Student: The target is the BRCT domain of DNA ligase from Chlamydia felis: RASASCQGKTFVITGSLEKMTRSEAEASIRNCGGKVGSSVSKSINYLVVGKDPGSKLKKAQELQIPILNESDLLKILYPN

The starting design is a 68-residue minibinder: SREKRIIDFFKELAKSKDSEYKYAGHVFLNGMGSIRFMVRTARELLPDVSEKELELIKKLRKAIREAQ

The predicted pose of the binder on its target:
């Protein structure tokens, strides 16, 4: 089972993921103790950026929200 | 059998230290995940994998899902 490293963290996913389906990514985040948000705000912890991320990437950069790609997320969900 | 070869492959992936391979193994064994990613992973890692064996990935994952 994935670690509790997501505990208390809110993730927003934008763009298309290559390896995970969106619903699998969301379920995995929740299973490790995280939350999934729908919009970028200063209260979220991470934006997960897939292909063609749209305006959410720019907003996250403006708010200085840490950016994760899919590989980064997988390392959190399935740590070594 | 071809089926056993495929199932054993994903069982070994689920034990991997590589996060992406571990994900692939776990989701296959739970009847989930992207077929495209699983096929790509098998092409990369299974020696001399045949197209028939790759076609079994989708069939077996579906069977695992339906057995749950």
């Amino acid at each position: 089972r994935a670690s509790a490293s997501c505990q208390g963290k809110t993730f927003v996913i934008t763009g298309s993921l290559e390896k995970m389906t969106r619903s699998e990514a969301e379920a995995s985040i929740r299973n490790c103790g995280g939350k999934v948000g729908s919009s970028v705000s200063k209260s979220i912890n991470y934006l997960v950026v897939g292909k063609d991320p749209g305006s959410k990437l720019k907003k996250a950069q403006e708010l200085q929200i840490p950016i994760l790609n899919e590989s980064d997320l997988l390392k959190i969900l399935y740590p070594n | 059998s071809r089926e056993k070869r495929i199932i054993d492959f994903f069982k070994e992936l689920a034990k991997s230290k590589d996060s992406e391979y571990k994900y692939a193994g776990h989701v296959f064994l739970n009847g989930m995940g992207s077929i495209r990613f699983m096929v790509r992973t098998a092409r990369e890692l299974l020696p001399d994998v045949s197209e028939k064996e790759l076609e079994l990935i989708k069939k077996l994952r579906k069977a695992i899902r339906e057995a749950q």

Where do they meet?

Tutor: The site comprises target helix residues E24, S71, L74 and K75, and loop residues E18, K19, M20, Y78, P79 and N80. The binder faces it with helix 2, the following loop and helix 3. All structures and outcomes here are computed predictions, untested by experiment.

Student: Binder K15, in helix 1, makes no steady target contact. Briefly, K15Q and binding?

Tutor: No appreciable effect is predicted. Glutamine makes no steady contact either, which probably explains it. The parent sequence, meaning the best design so far, stays unchanged.

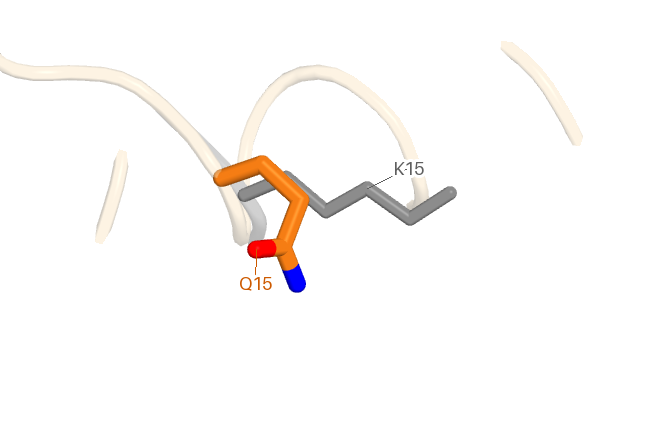
K15Q has no target residue near enough to draw; close-ups show old side chains in gray, new ones in orange and target residues in blue. Dashes in these pictures mark polar contacts in a single prediction; a bond that most other predictions lack is treated as absent in the text.

Student: Binder loop residue K17 grazes target N80. K22, in helix 2, rests on target Y78 and hydrogen-bonds to the P79 backbone, while R40, in helix 3, forms a salt bridge with target E18. Do K17Y, K22V and R40E make a better or worse binder?

Tutor: A far worse one, by prediction, with no reliable placement on the target. Valine cannot form a side-chain hydrogen bond, and glutamate may repel target E18, but the edits' effects cannot be separated.

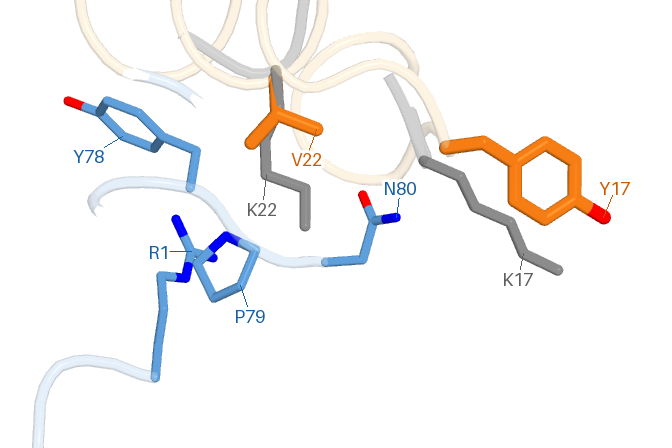
K22V and K17Y, with target R1, Y78, P79 and N80.

Student: Verdict on K17N with K22R, replacing those same lysines by the target's C-terminal tail?

Tutor: Strongly detrimental in the prediction, and the binding arrangement is uncertain. Both new residues can hydrogen-bond and arginine keeps the charge, so the contacts offer no clear explanation.

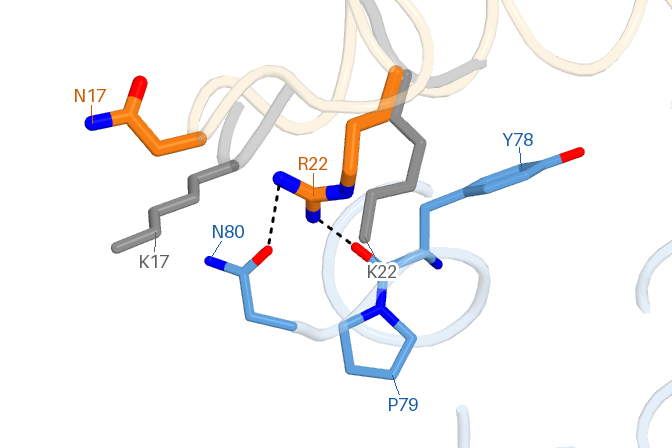
K22R and K17N, with target Y78, P79 and N80.

Student: Binder Y23, in helix 2, lies against target K19, M20, L74 and Y78, and hydrogen-bonds to E24 and the K19 backbone. Does the Y23L candidate bind more tightly or more loosely than the parent sequence?

Tutor: Far more loosely, as modelled, with no dependable pose. Leucine may take up room here without supplying the polar bonds that help tyrosine fit.

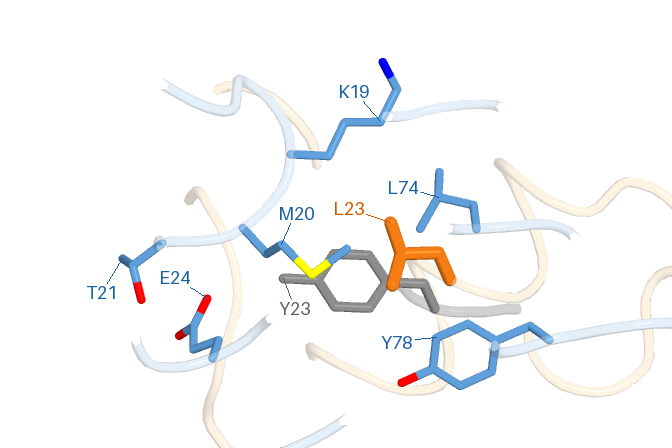
Y23L, with target K19, M20, E24, L74 and Y78.

Student: Y23F keeps the ring at that same patch. Briefly, its effect on binding?

Tutor: It is predicted to impair it, though less than leucine does, and the pose remains uncertain. Only the hydroxyl is missing, which suggests that a ring here needs its hydrogen bonds to sit well.

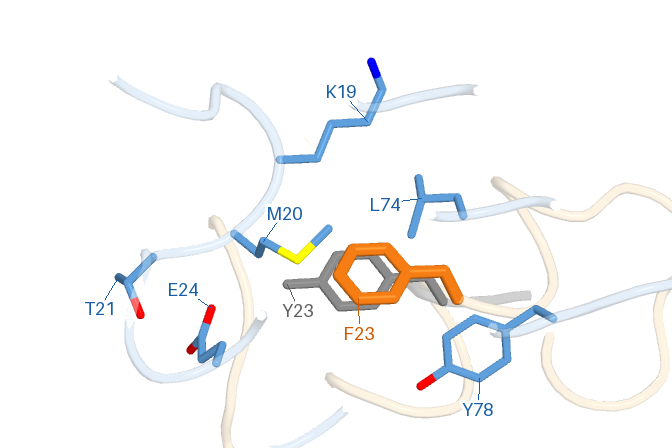
Y23F, with target K19, M20, E24, L74 and Y78.

Student: Binder loop residue M32 touches target E24, K22 holds the target's tail, and Y23 covers the patch around target L74. Do K22R, Y23A and M32S together make a better or worse binder?

Tutor: A better one in the prediction, and this becomes the parent sequence. R22 lies along target Y78, P79 and N80 and hydrogen-bonds to the Y78 backbone. A23 touches target L74, and S32 still meets target E24.

Elsewhere, binder V27 gains contact with target Y78, and binder S34 settles against target K19 with a backbone-to-backbone hydrogen bond. Binder S19 lets go of target L74 and Y78. Smaller side chains may allow the binder to reseat, though no single edit can take the credit.

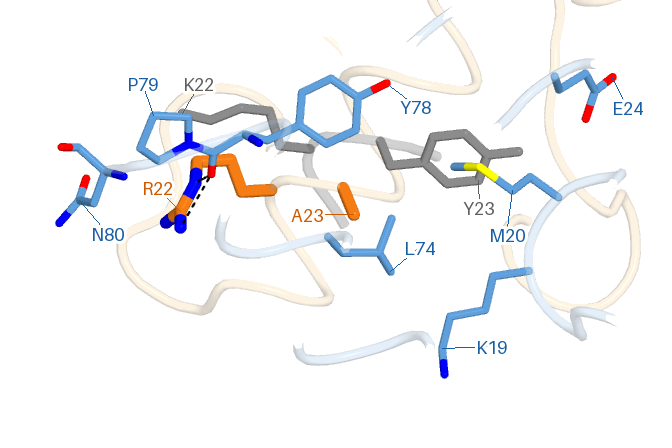
Y23A and K22R, with target K19, M20, E24, L74, Y78, P79 and N80.

Student: Binder E20, in helix 2, forms a salt bridge with target K19 and a hydrogen bond with target S71. E44, in binder helix 3, has no steady target partner. Verdict on E20D with E44K?

Tutor: Predicted to be highly detrimental, with no trustworthy pose. Aspartate may be too short to reach the same partners, although the charge reversal at 44 could also matter.

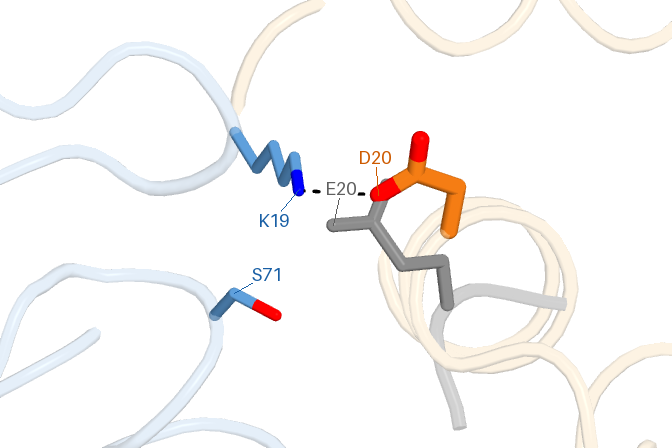
E20D, with target K19 and S71.

Student: Binder K17 only brushes target N80, and L45, in helix 3, makes no lasting target contact. With K17N and L45V, is binding tighter or looser?

Tutor: Much tighter, as predicted, and both edits are carried forward. N17 hydrogen-bonds to target N80, while V45 stays out of contact. The gain could come from that bond, from removing lysine, or from altered packing within the binder. Notice that K17N and K22R, unfavorable as a pair earlier, now coexist, so the surrounding sequence seems to matter.

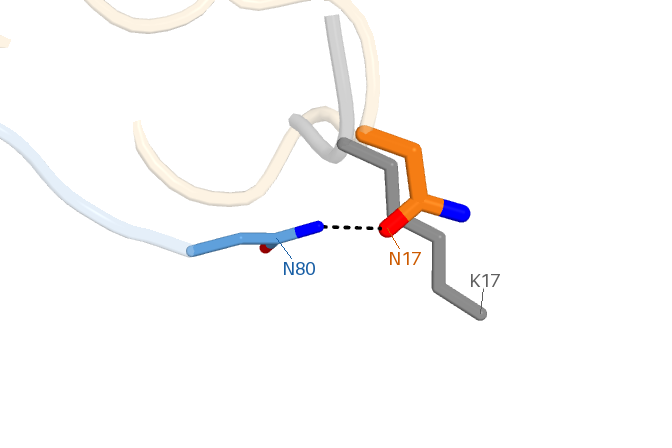
K17N, with target N80.

Student: In this parent sequence, R65 in helix 4 forms a salt bridge with target E24. Briefly, R65Q and binding?

Tutor: It greatly impairs predicted binding. Glutamine, shorter and neutral, keeps no steady contact, so losing the charge pair is the likely cause.

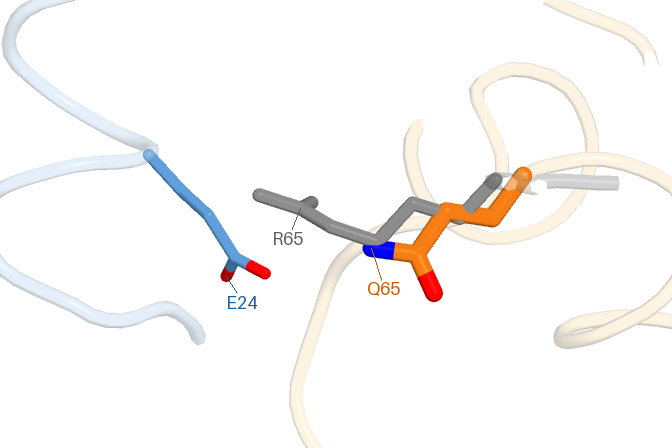
R65Q, with target E24.

Student: In binder helix 2, A23 touches target L74 and H26 leans on target Y78. Do A23L and H26F make a better or worse binder?

Tutor: A much worse one is expected, and it cannot be placed with confidence. Added bulk may crowd this closely fitting face, but either edit could be responsible.

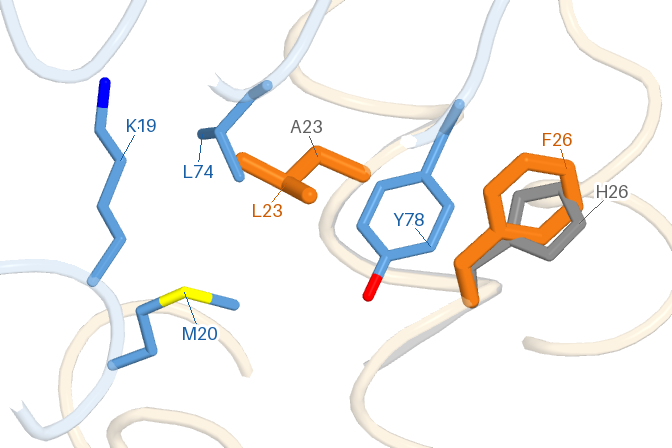
A23L and H26F laid onto the earlier design's pose, with target K19, M20, L74 and Y78.

Student: Binder V27, also in helix 2, sits against target Y78. Verdict on V27W?

Tutor: Severely detrimental, by prediction. Tryptophan reaches target K19, M20, L74 and Y78 and hydrogen-bonds to Y78, which binder A23 now touches too. However, binder S32 loses its packing against target E24, as does binder S34 against target K19. The large ring may wedge the binder's loop away, costing more than its own contacts repay.

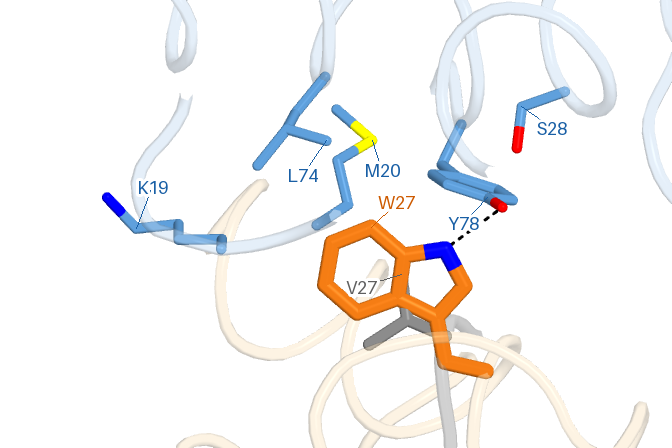
V27W, with target K19, M20, S28, L74 and Y78.

Student: Binder N17 hydrogen-bonds to target N80, S19 in helix 2 touches target K75, and F37 in helix 3 lies against target K19. Do N17K, S19Y and F37T tighten or loosen binding?

Tutor: They loosen predicted binding greatly, leaving no clear pose. Tyrosine may be too large at 19, and threonine may cover the hydrocarbon stem of target K19 poorly. Restoring lysine at 17 could contribute as well.

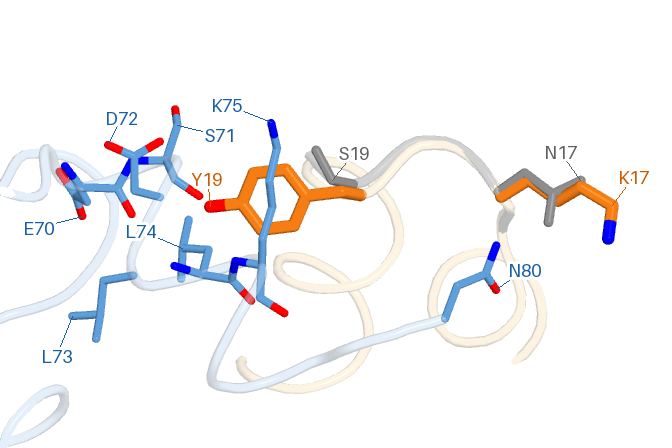
S19Y and N17K laid onto the earlier design's pose, with target residues including S71, L74, K75 and N80.

Student: Binder S19 meets target K75, R40 now only skims target K19, and R65 pairs with target E24. Briefly, what do S19R, R40Q and R65K do to binding?

Tutor: They sharply impair it in the prediction, and the placement is unreliable. Arginine at 19 may repel target K75, while lysine at 65 keeps the charge but has less reach. Neither explanation is tested alone.

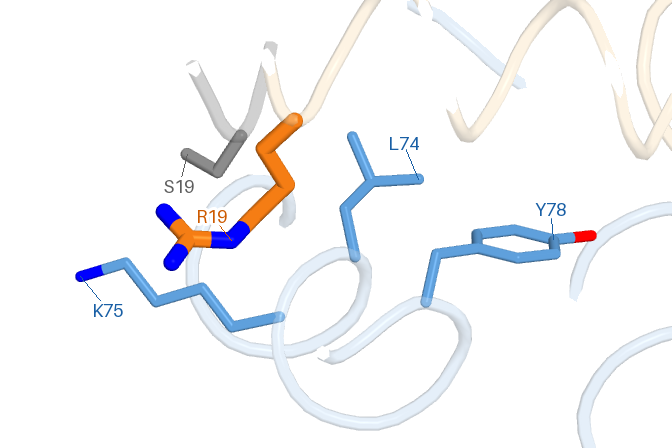
S19R, with target L74, K75 and Y78.

Student: Back to binder V27, against target Y78. Does V27L make a better or worse binder?

Tutor: A better one, as modelled, and it becomes the parent sequence. Leucine contacts the same target Y78. Its extra carbon plausibly gives a snugger hydrophobic fit without the disruption seen with tryptophan.

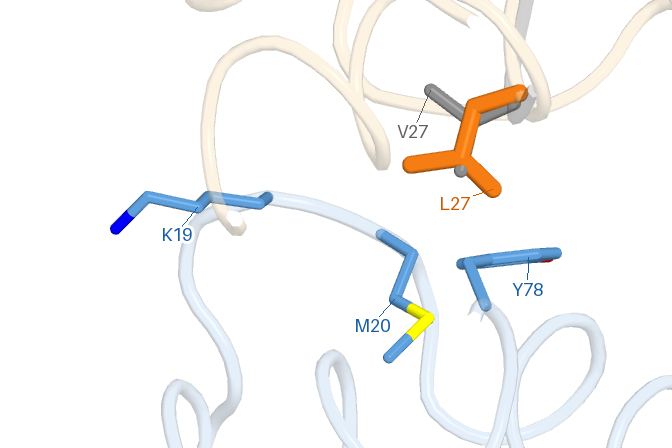
V27L, with target K19, M20 and Y78.

Student: Binder E20 lies against target K19 and forms a salt bridge with it, while L27 meets target Y78. Verdict on E20Q with L27Y?

Tutor: Very detrimental in the prediction, with no settled pose. Glutamine gives up the negative charge, and tyrosine puts another large ring at 27. Either could account for the decline.

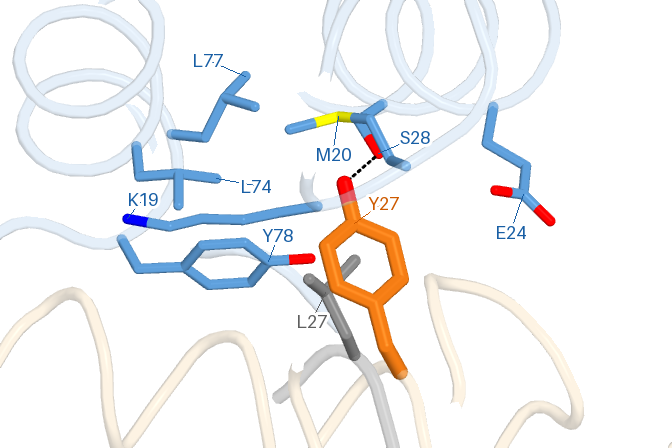
L27Y, with target residues including K19, M20, E24, L74 and Y78.

Student: Binder S32 rests against target E24. Does the S32G candidate bind more tightly or more loosely?

Tutor: More loosely, by prediction. Glycine hardly reaches target E24. Removing the side chain probably sacrifices that contact and may make the loop more flexible.

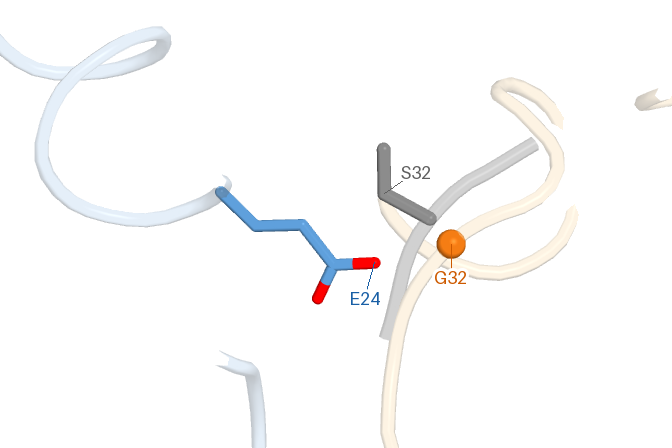
S32G, with target E24.

Student: Binder E20 pairs with target K19, and R22 lies along target Y78, P79 and N80, bonding to the Y78 backbone. Briefly, E20M with R22Q and binding?

Tutor: They badly impair predicted binding. Binder M20 touches target K19, S71 and L74 but has no salt bridge. Q22 touches target Y78 and hydrogen-bonds to the N80 backbone. Binder S19 gains a bond to the target Y78 backbone, and binder H26 touches target R1 and bonds to its backbone.

Meanwhile, binder N17 loses its bond to target N80, and binder L27 comes off target Y78. The new contacts apparently fail to replace the lost charge pair and packing, though the two edits remain entangled.

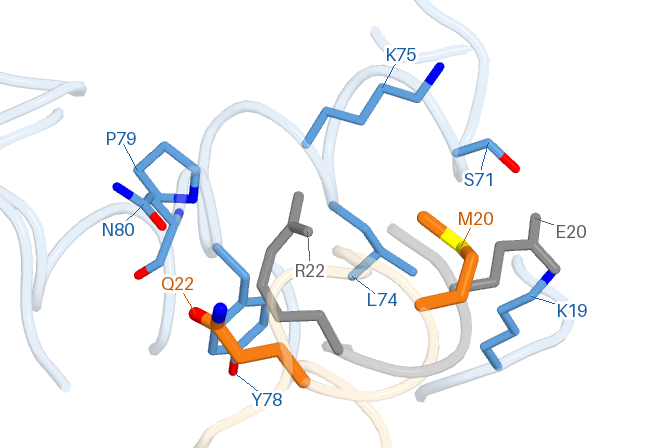
R22Q and E20M, with target K19, S71, L74, Y78, P79 and N80.

Student: Binder N17 hydrogen-bonds to target N80. Does N17G make a better or worse binder?

Tutor: Neither; predicted binding stays comparable, and the parent sequence keeps asparagine. Glycine only grazes target N80, so the hydrogen bond seems dispensable. The earlier gain may owe more to removing lysine or to L45V.

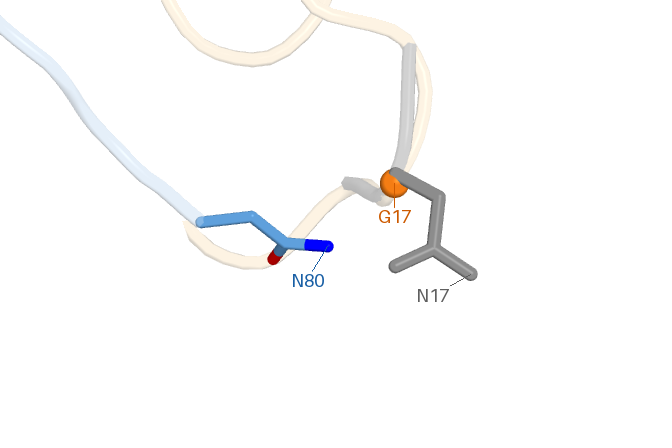
N17G, with target N80.

Student: Binder loop residue S16 brushes target N80. Binder S34 and F37 both lie against target K19, with S34 also bonding backbone to backbone. With S16V, S34A and F37M, is binding tighter or looser?

Tutor: Far looser, as computed, with no convincing pose. Alanine can still make a backbone bond, but it may change the loop's shape, and methionine lacks the flat face of phenylalanine. A contribution from S16V cannot be excluded.

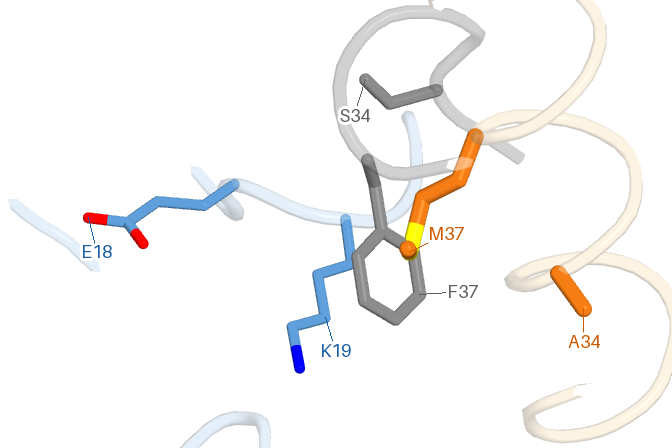
F37M and S34A, with target E18 and K19.

Student: Which design is best overall?

Tutor: The one carrying K17N, K22R, Y23A, V27L, M32S and L45V. It is predicted to bind far better than the starting design, and its modelled interface is confident.

Its sequence is: SREKRIIDFFKELAKSNDSEYRAAGHLFLNGSGSIRFMVRTAREVLPDVSEKELELIKKLRKAIREAQ

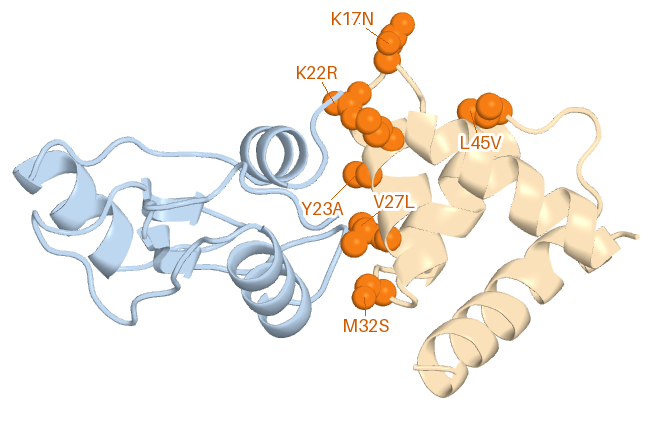
The whole final complex, with the target in pale blue, the binder in pale orange and side chains that differ from the start as orange spheres.

Student: What does this target want from a binder?

Tutor: The predictions favor a closely fitted helix 2 against target L74 and Y78. On the binder, that means small alanine at 23, histidine at 26 and a medium aliphatic side chain at 27, where leucine beats valine. Arginine at 22 follows the target's tail, though its benefit is never isolated.

Around that patch, they favor complementary charges: binder R65 for target E24, and binder E20 for target K19. The evidence for R65 is more direct, since E20 changes only alongside other edits. They also favor keeping the binder's loop, where S32 and the G33 backbone meet target E24, while S34 joins nearby F37 against target K19. Binder position 17 accepts either asparagine or glycine.

The predictions disfavor tryptophan at 27, leucine or phenylalanine replacing tyrosine at 23, glycine at 32 and glutamine at 65. Combined edits also caution against large residues at 19 and against shortening or neutralizing E20. Above all, they favor side chains sized so that the helix and loop can rest on the target together.